Client: Which surface of the target does this antibody Fv cover? The target is a bacterial repeat domain-containing protein from Flavobacterium, possibly a single domain of it.

Target sequence: MKKVVVFFLIVMTSMSCSNDDGNNFHYEYIPVDSVVLPSEFKKDSIYELPFKYVRPTTCHFFDGFYYDRNSNIRTIAIVNGVVEQDNCTTAPINPMTEILRFIPTTEASYIFKLWKGEDSNGNDIYDEIEVPVVP

Starting design: VH: QITLKESGPTLVKPTQTLTLTCSFSGFSLSKAFAAVGWIRQPPGKALEWLALIDFEDNKYHTTSLKTRLTISKDTSKNQVVLTMTNMDPVDTATYYCARADFESPTYNSGIDIWGQGTTVTVSS VL: ELVLTQPPSVSAAPGQKVTISCSGSSSNLRFTGVSWYQQLPGTAPKLLIYDDEPPESGIPDRFSGSKSGTSATLGITGLQTGDEADYYCGTWDRSLKEWVFGGGTELTVL

In silico complex, binder last:
């Protein structure tokens, strides 16, 4: 039958060509384009913070946030996995939106330190936004 | 203050199922971005992470023992339960429950509070 | 799969500096936090340091952490006999969705 023959040819071709695990990718930090933050947090309330970023290529996929705590500073970048293949093209420029869920519990204010990429000398660029916490 | 305490049998026979309970206080898995997990340590050996369950009931298990492990929580009792099937003498270890506190569910905070551990011996 | 490799043991005299390395088997270490744990003899482990942040409350400033590429390092200066313990690094493996510990390092103070 045509469908069975096509299936076996595809399977045989894939099996002979696919000796790899099929999950070869690496990670990249991606700059934060923007975020929507409230003017203040209410202590112990759950927030869903929309972060936007621009996906560099069609081989980039979202894999979470880089989120670092130091005192009341929260350093944030986007993490993408990047599929290792030859046919990656420039992705559409429309920003992707991903939600960072957050509970303010211990600090009187939070400083969100947003990674914006590197300058021409390779130094990291950050935007900083402080949000106070009310009871 | 935050505390975790392990309870359960200290002696099991090979092939039996081990059930360990972690009772905690000072935080809640219903209101915080937190997870409670289990780590074991055979005598004189390294720490081995086993499983964790988070505030949203997401469950993660070490790959090598995934088919033997079940983790669950009772949020109203502030308890997390680990079940490990088909016990063997090599599973003799101190079993710790421990907390990871996330102000965001990125699992990037470390395992900040540990119970004292309970020693489980598997012997016929 | 991320494997964390630590030296099995290190030793130094009181007052000296030691470093304990934690090497990742893949690139994932760069994109997740590395935490360090101290286990004194006969006790439960405790969190010392997260990444390169200041030590946890109650931990002396002579403990420090750093991370570079696929490697992390715990530094201890002004070594004291009370620092004799096992030290573990740990991190989250993003691809497997599981926590990973290093094999541990036994610190001896001579």
């Amino acid at each position: 039958m045509k469908k069975v023959v096509v299936f076996f040819l595809i399977v045989m071709t894939s099996m002979s060509c696919s000796n790899d695990d099929g999950n070869n990718f690496h990670y990249e930090y991606i700059p934060v384009d923007s975020v929507v933050l409230p003017s203040e947090f209410k202590k112990d309330s759950i927030y869903e913070l929309p972060f936007k970023y621009v996906r560099p290529t069609t081989c980039h996929f979202f894999d979470g946030f880089y989120y670092d705590r130091n005192s009341n500073i929260r350093t944030i970048a986007i993490v993408n996995g990047v599929v290792e293949q030859d046919n990656c093209t420039t992705a559409p420029i429309n920003p992707m939106t991903e939600i960072l869920r957050f509970i303010p519990t211990t600090e009187a204010s939070y400083i969100f330190k947003l990674w914006k990429g590197e300058d021409s000398n390779g130094n990291d660029i950050y935007d900083e936004i402080e949000v106070p916490v009310v009871p | 203050q935050i505390t975790l305490k392990e309870s359960g049998p200290t002696l099991v026979k090979p092939t039996q199922t081990l059930t360990l309970t972690c009772s905690f206080s000072g935080f809640s898995l219903s209101k915080a971005f937190a997870a409670v997990g289990w780590i074991r340590q055979p005598p004189g050996k390294a720490l081995e992470w086993l499983a964790l369950i988070d505030f949203e009931d997401n469950k993660y298990h070490t790959t090598s023992l995934k088919t033997r492990l079940t983790i669950s929580k009772d949020t109203s009792k502030n308890q997390v339960v680990l079940t490990m099937t088909n016990m063997d003498p090599v599973d003799t270890a101190t079993y710790y429950c421990a907390r990871a506190d996330f102000e965001s569910p990125t699992y990037n905070s470390g395992i900040d509070i540990w119970g004292q551990g309970t020693t489980v011996t598997v012997s016929s | 799969e991320l494997v964390l490799t630590q030296p099995p043991s290190v030793s130094a005299a009181p007052g000296q500096k030691v470093t304990i390395s934690c090497s990742g088997s893949s690139s994932n270490l760069r994109f997740t936090g590395v935490s360090w744990y101290q286990q004194l003899p006969g006790t439960a482990p405790k969190l010392l340091i997260y990444d390169d942040e200041p030590p946890e409350s109650g931990i002396p400033d002579r403990f420090s952490g750093s991370k570079s590429g696929t490697s992390a390092t715990l530094g201890i200066t002004g070594l004291q006999t009370g620092d004799e313990a096992d030290y573990y690094c740990g991190t989250w493996d993003r691809s497997l969705k599981e926590w990973v510990f290093g094999g541990g390092t036994e610190l001896t103070v001579l």

Consultant: It covers several strands and adjoining loops that mix aromatic and charged side chains. The heavy chain sits over target Tyr67, Arg74 and Arg101 to Ile103, while the light chain reaches target Tyr27, Tyr29 and residues between Asp63 and Asn70. Numbering is sequential along each chain, and binder residues are called heavy or light. Nothing here is measured; a model predicts every structure and every effect on binding.

Client: What happens with heavy F55T, light N28R and light R94Y together?

Consultant: The mutant is a poorer predicted binder than its parent, meaning the best design so far. In the parent, light Arg94 forms a salt bridge with target Asp63, light Asn28 rests against target Tyr27, and heavy Phe55 grazes target Arg101. Losing the charge pair is a plausible cost, but the mutant cannot be placed reliably and no substitution is isolated.

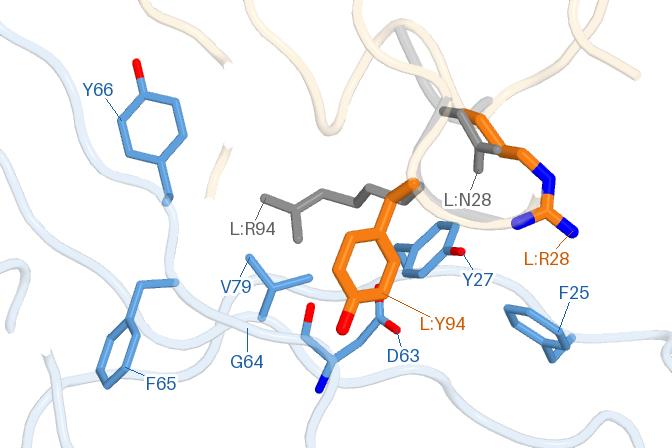
Light R94Y and N28R laid onto the parent's pose near target Asp63 and Tyr27, with old side chains gray, new ones orange and target residues blue. Dashes in these pictures mark polar contacts in a single prediction; the discussion ignores those that don't recur across predictions.

Client: And light F31Y?

Consultant: It is predicted to be helpful, and this mutant becomes the parent. Phenylalanine lies against target Tyr27 and Tyr29. Tyrosine keeps that packing, extends it to target Glu28 and hydrogen-bonds to the Tyr27 backbone. The pose shifts, and light Arg94 meets target Val79. The likely advantage is a polar anchor added without giving up the ring.

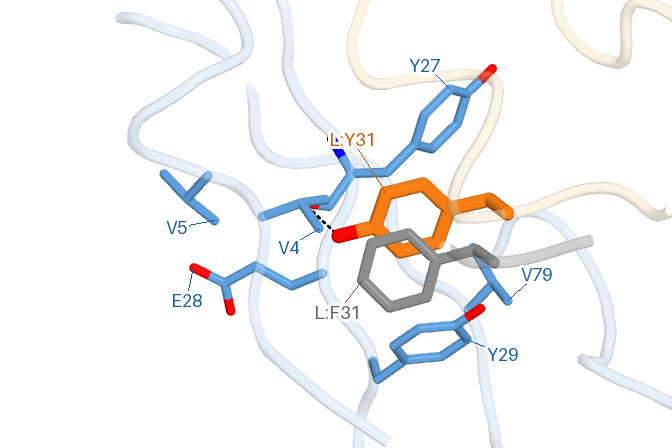
Light F31Y beside target Tyr27, Glu28 and Tyr29.

Client: What about heavy E103D?

Consultant: That gives a far poorer predicted binder, so the parent stays. Glutamate forms a salt bridge with target Arg74, hydrogen-bonds to target Tyr67 and pairs backbones with target Ile103. Aspartate has the same charge but is one carbon shorter, which the loop may not accommodate in this parent. With no dependable pose for the mutant, that is a guess.

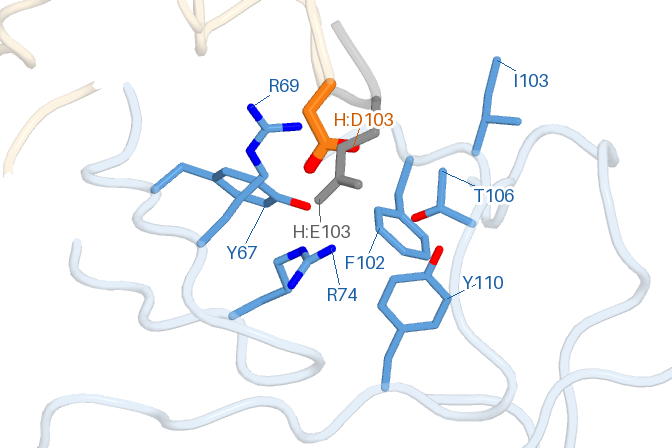
Heavy E103D laid onto the parent's pose, among target Tyr67, Arg74 and Ile103.

Client: How does light P54E fare?

Consultant: It is predicted to be harmful here and is not kept. Proline only brushes target Asn70, whereas glutamate lies against both that residue and target Arg69. However, the pose moves and neighbouring light Glu53 loses its salt bridge to Arg69, which may outweigh the added contact in this setting.

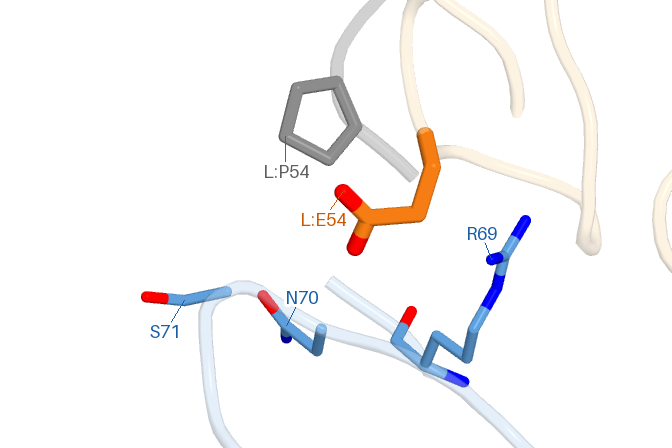
Light P54E near target Arg69 and Asn70, with the parent laid onto the new pose.

Client: What does heavy N108P do?

Consultant: It makes a poorer predicted binder, so asparagine stays. Asparagine has marginal contact with target Tyr67, and proline has no lasting contact. In the shifted pose, heavy Asp101 gains a salt bridge to target Arg69, but light Asn28 leaves target Tyr27. Proline restricts the backbone, so it may act by reshaping the loop.

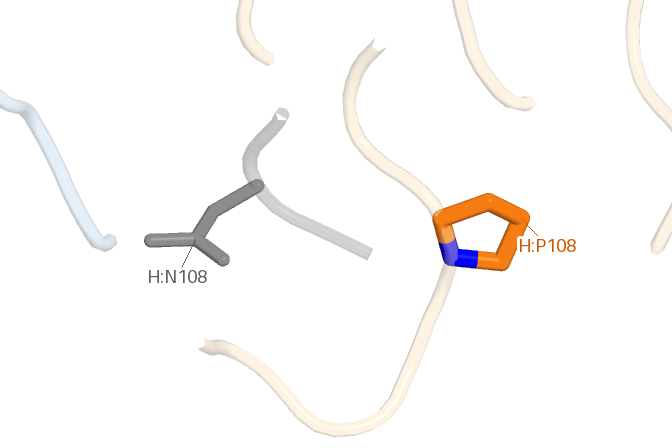
Heavy N108P, with the parent laid onto the new pose and no target residue near enough to draw.

Client: And light S95R?

Consultant: This is a better predicted binder and the new parent. Serine hardly reaches target Tyr27. Arginine lies against target Phe25 and hydrogen-bonds to the backbone there and at target Asn23. Its length and hydrogen-bond donors probably suit these otherwise distant backbone groups. Heavy Asn108 also gains a bond to the backbone of target Tyr67.

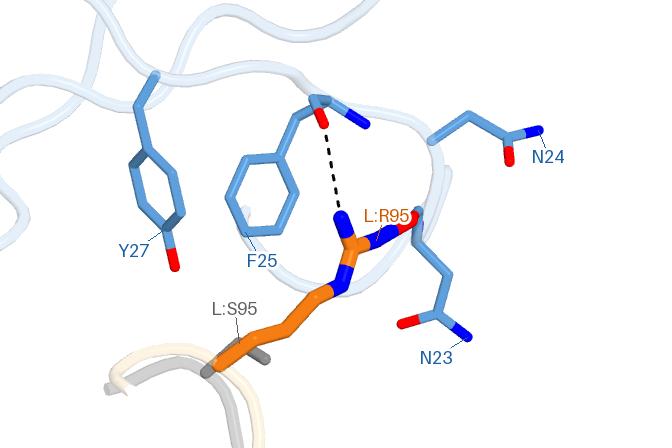
Light S95R beside target Asn23, Phe25 and Tyr27.

Client: What about heavy F102G with light R30V, Y31F and R95S?

Consultant: The set is predicted to be harmful and is dropped. Light Phe31 and Ser95 undo both earlier gains, giving up hydrogen bonds to the target backbone at Tyr27, Asn23 and Phe25. Light Val30 keeps arginine's backbone bond to target Tyr29. Heavy Gly102 skims target Ile103, where phenylalanine has no stable contact. The reversions are likely contributors, though the effects cannot be separated.

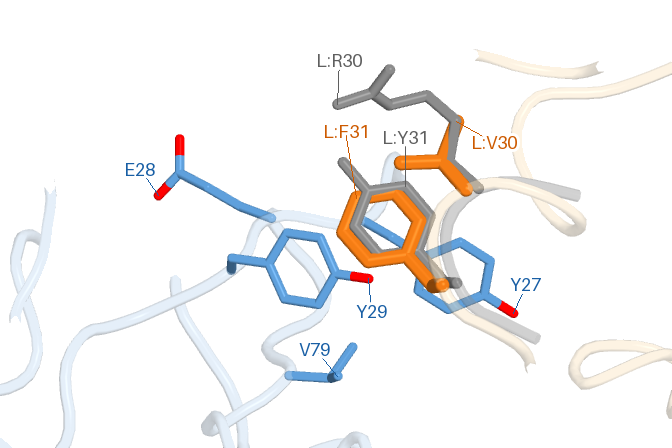
Light Y31F and R30V near target Tyr27, Glu28 and Tyr29.

Client: And heavy P105N and G110A with light P54E?

Consultant: Together they are predicted to be harmless but no help, so the parent stands. Heavy Asn105 keeps proline's packing against target Arg101 and adds hydrogen bonding to its backbone, while heavy Ser104 loses its own bond there. Heavy Ala110 just reaches target Arg69, unlike glycine, and light position 54 touches target Asn70 either way. Gains and losses may cancel.

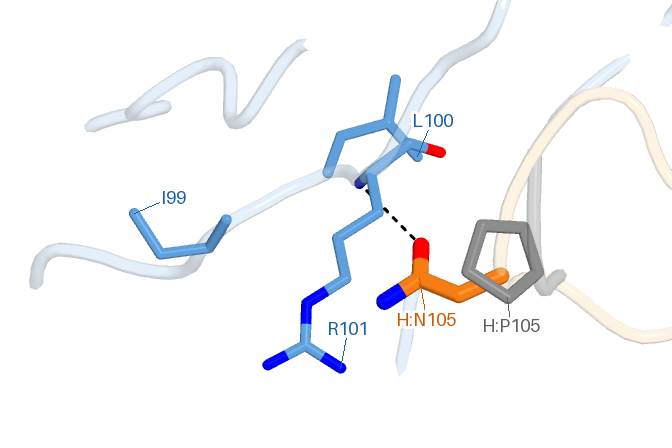
Heavy P105N near target Leu100 and Arg101, with the parent laid onto the new pose.

Client: How about light R30T alone?

Consultant: The result is a far poorer predicted binder, and arginine is retained. Both residues bond to target Tyr29 through their own backbone, so the local contact does not explain it. The pose shifts, separating light Asn28 from target Tyr27 and costing heavy Glu103 its packing against target Arg69. Arginine may support the arrangement indirectly.

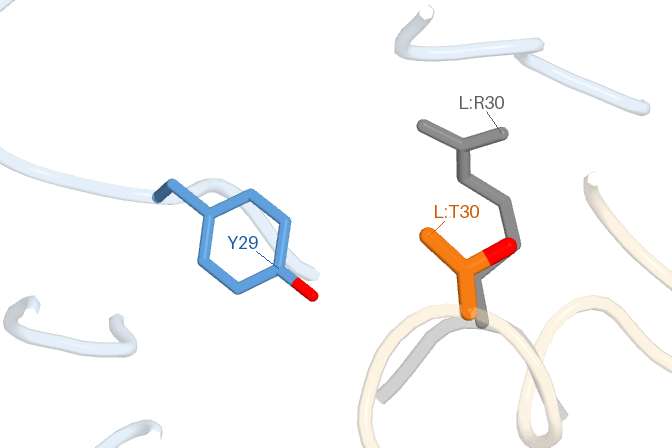
Light R30T beside target Tyr29, with the parent laid onto the new pose.

Client: What comes of heavy F33D?

Consultant: It is predicted to be very harmful, and the parent stays. The phenylalanine ring nestles against target Ile46, Arg101, Phe102 and Ile103, of which aspartate keeps only Ile103. A small charged group probably suits this largely hydrophobic patch badly. New salt bridges to target Arg69 in the shifted pose apparently do not compensate.

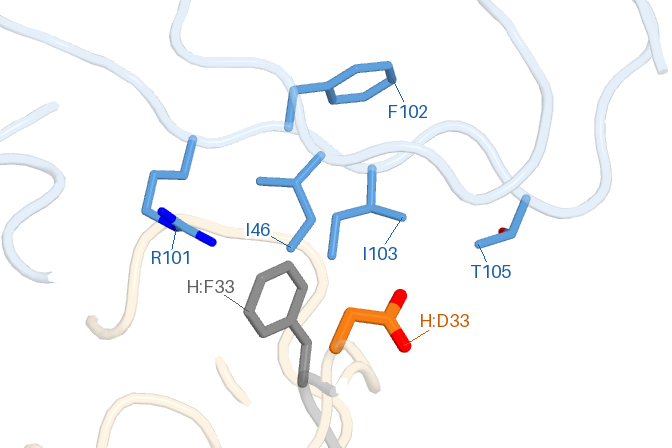
Heavy F33D among target Ile46, Arg101, Phe102 and Ile103.

Client: And heavy S104V and P105G with light Y31F?

Consultant: This mutant is a far poorer predicted binder and is set aside. Heavy Val104 still touches target Tyr67 and adds target Leu100, but lacks serine's bond to the backbone of target Arg101. Heavy Gly105 trades proline's packing on Arg101 for a backbone bond, and light Phe31 loses the bond to target Tyr27. Missing hydroxyls and a looser loop could both contribute.

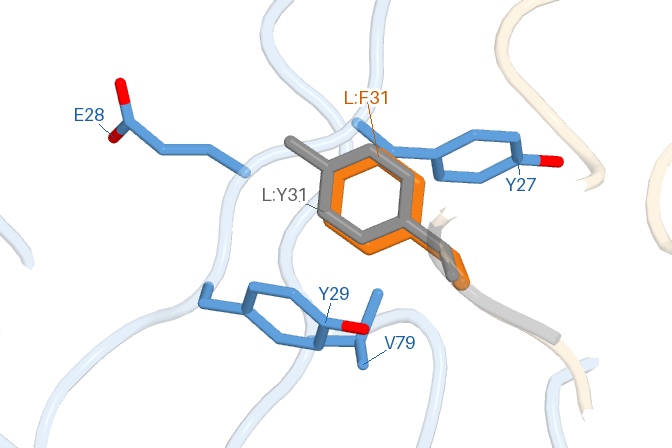
Light Y31F beside target Tyr27, Glu28 and Tyr29.

Client: What about heavy N108M?

Consultant: It is predicted to be harmful, leaving the parent unchanged. Asparagine here lies against target Tyr67 and bonds to its backbone, while methionine finds no stable partner and the pose moves. Since proline also does worse, in a parent lacking that bond, asparagine may matter for loop shape as well as contact.

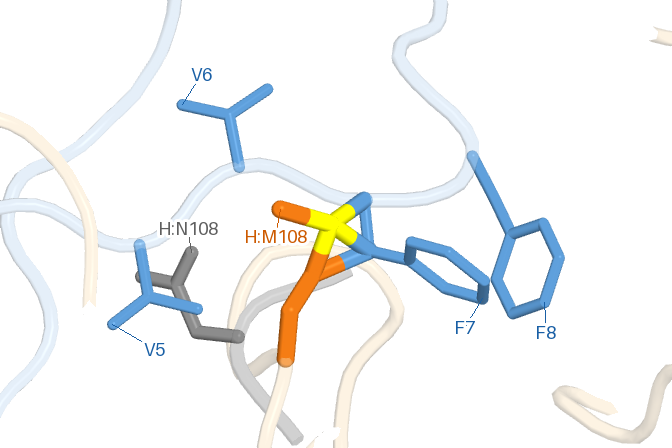
Heavy N108M with target Val5 to Phe8, the parent laid onto the new pose.

Client: What happens with heavy F102G and E103D plus light G33N?

Consultant: They give a better predicted binder, and all three pass into the new parent. Light Asn33 packs against and hydrogen-bonds to target Tyr66 and also bonds to the backbone of target Tyr67, where glycine offers no lasting contact. Heavy Asp103 preserves glutamate's polar links to target Tyr67, Arg74 and Ile103, and heavy Gly102 newly grazes Ile103.

Aspartate alone is predicted to be very harmful, so context matters. The adjacent glycine may let the shorter side chain settle, or light Asn33 may offset its cost.

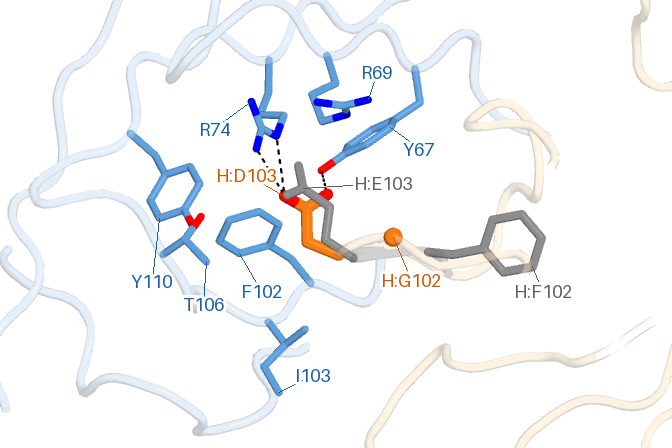
Heavy E103D and F102G near target Tyr67, Arg74 and Ile103.

Client: And heavy F55Y?

Consultant: It is predicted to be neutral and is not adopted. Phenylalanine only skims target Arg101, while tyrosine hydrogen-bonds to it in a shifted pose. That bond may merely replace one with water.

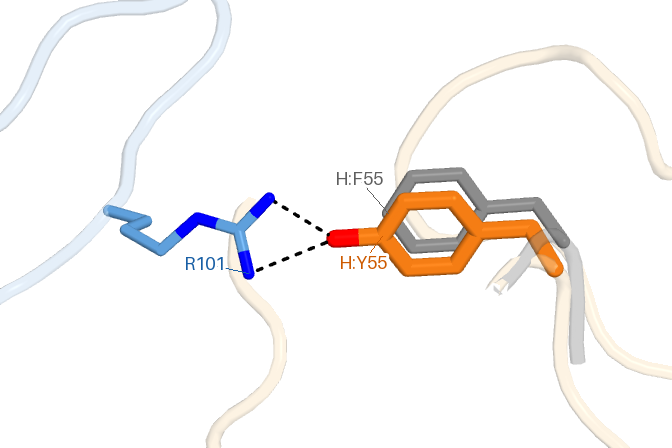
Heavy F55Y beside target Arg101.

Client: How about heavy E56D with light N28S, R30E and N33G?

Consultant: That is a poorer predicted binder, so none is carried forward. Heavy Asp56 keeps the salt bridge to target Arg101, light Ser28 the packing on target Tyr27, and light Glu30 the backbone bond to target Tyr29. Light Gly33 surrenders the bonds to target Tyr66 and Tyr67. That loss and the charge reversal at light position 30 are both plausible causes.

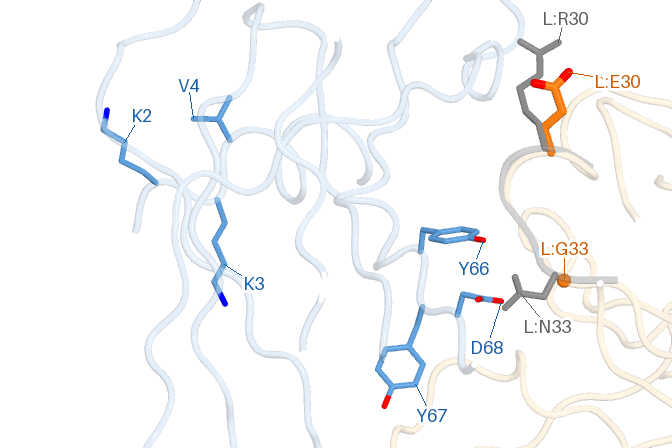
Light R30E and N33G with target Lys2, Lys3, Tyr66 and Tyr67.

Client: And heavy K31T and E56D with light D52N and P54E?

Consultant: The combination is predicted to be helpful and becomes the parent. Light Glu54 touches and hydrogen-bonds to target Asn70, where the parent's proline has no stable contact. Light position 52 moves from grazing Asn70 to grazing target Tyr66 and Asp68, shedding a negative charge near that acid. Heavy Asp56 retains the bridge to target Arg101, and heavy position 31 stays peripheral. Heavy Phe33 also gains packing against target Ile46. Light P54E alone is predicted to be harmful in an earlier parent, so its surroundings probably matter, and no single substitution earns the credit.

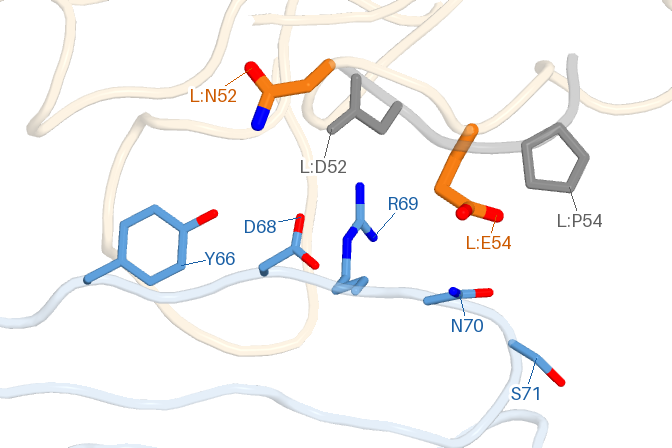
Light P54E and D52N near target Tyr66, Asp68 and Asn70, with the previous parent laid onto the new pose.

Client: What does heavy F55Y do in this parent?

Consultant: Again it is predicted to be harmless without being helpful, and phenylalanine stays. The ring already lies against target Arg101, and tyrosine's added hydrogen bond to it seems to bring little.

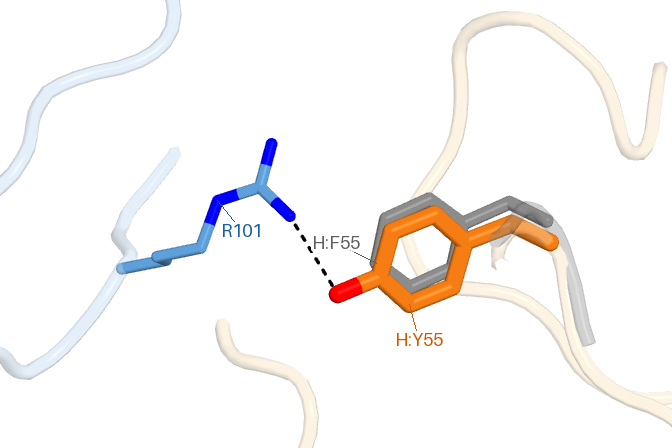
Heavy F55Y next to target Arg101.

Client: Which design is best overall?

Consultant: The current parent, a far better predicted binder than the start, with a confidently modelled interface. It carries heavy K31T, E56D, F102G and E103D, and light F31Y, G33N, D52N, P54E and S95R.

Final design: VH: QITLKESGPTLVKPTQTLTLTCSFSGFSLSTAFAAVGWIRQPPGKALEWLALIDFDDNKYHTTSLKTRLTISKDTSKNQVVLTMTNMDPVDTATYYCARADGDSPTYNSGIDIWGQGTTVTVSS VL: ELVLTQPPSVSAAPGQKVTISCSGSSSNLRYTNVSWYQQLPGTAPKLLIYDNEEPESGIPDRFSGSKSGTSATLGITGLQTGDEADYYCGTWDRRLKEWVFGGGTELTVL

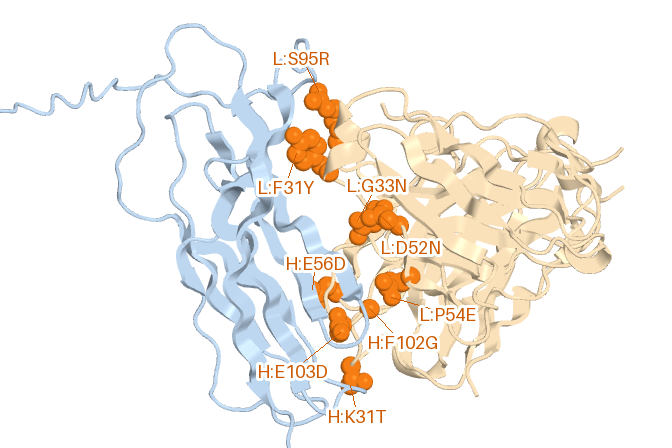
The whole final complex, with the target pale blue, the binder pale orange and side chains that differ from the start as orange spheres.

Client: So what does this target want from a binder?

Consultant: On the heavy chain, the predictions favor Phe33 on the hydrophobic patch around target Ile103, and acids at 56 and 103 facing target Arg101 and Arg74. On the light chain, they favor side chains that both pack and hydrogen-bond to the target backbone. Tyr31 and Arg95 have the clearest support, while Asn33 and Arg94 are judged only in combinations, as is Glu54 beside target Asn70.

They also favor keeping light Arg30 and heavy Asn108, whose contacts understate their apparent value, and more tentatively heavy Ser104 and Pro105. They disfavor aspartate at heavy 33, and heavy E103D or light P54E made alone. An extra hydrogen bond, as at heavy 55, need not improve predicted binding.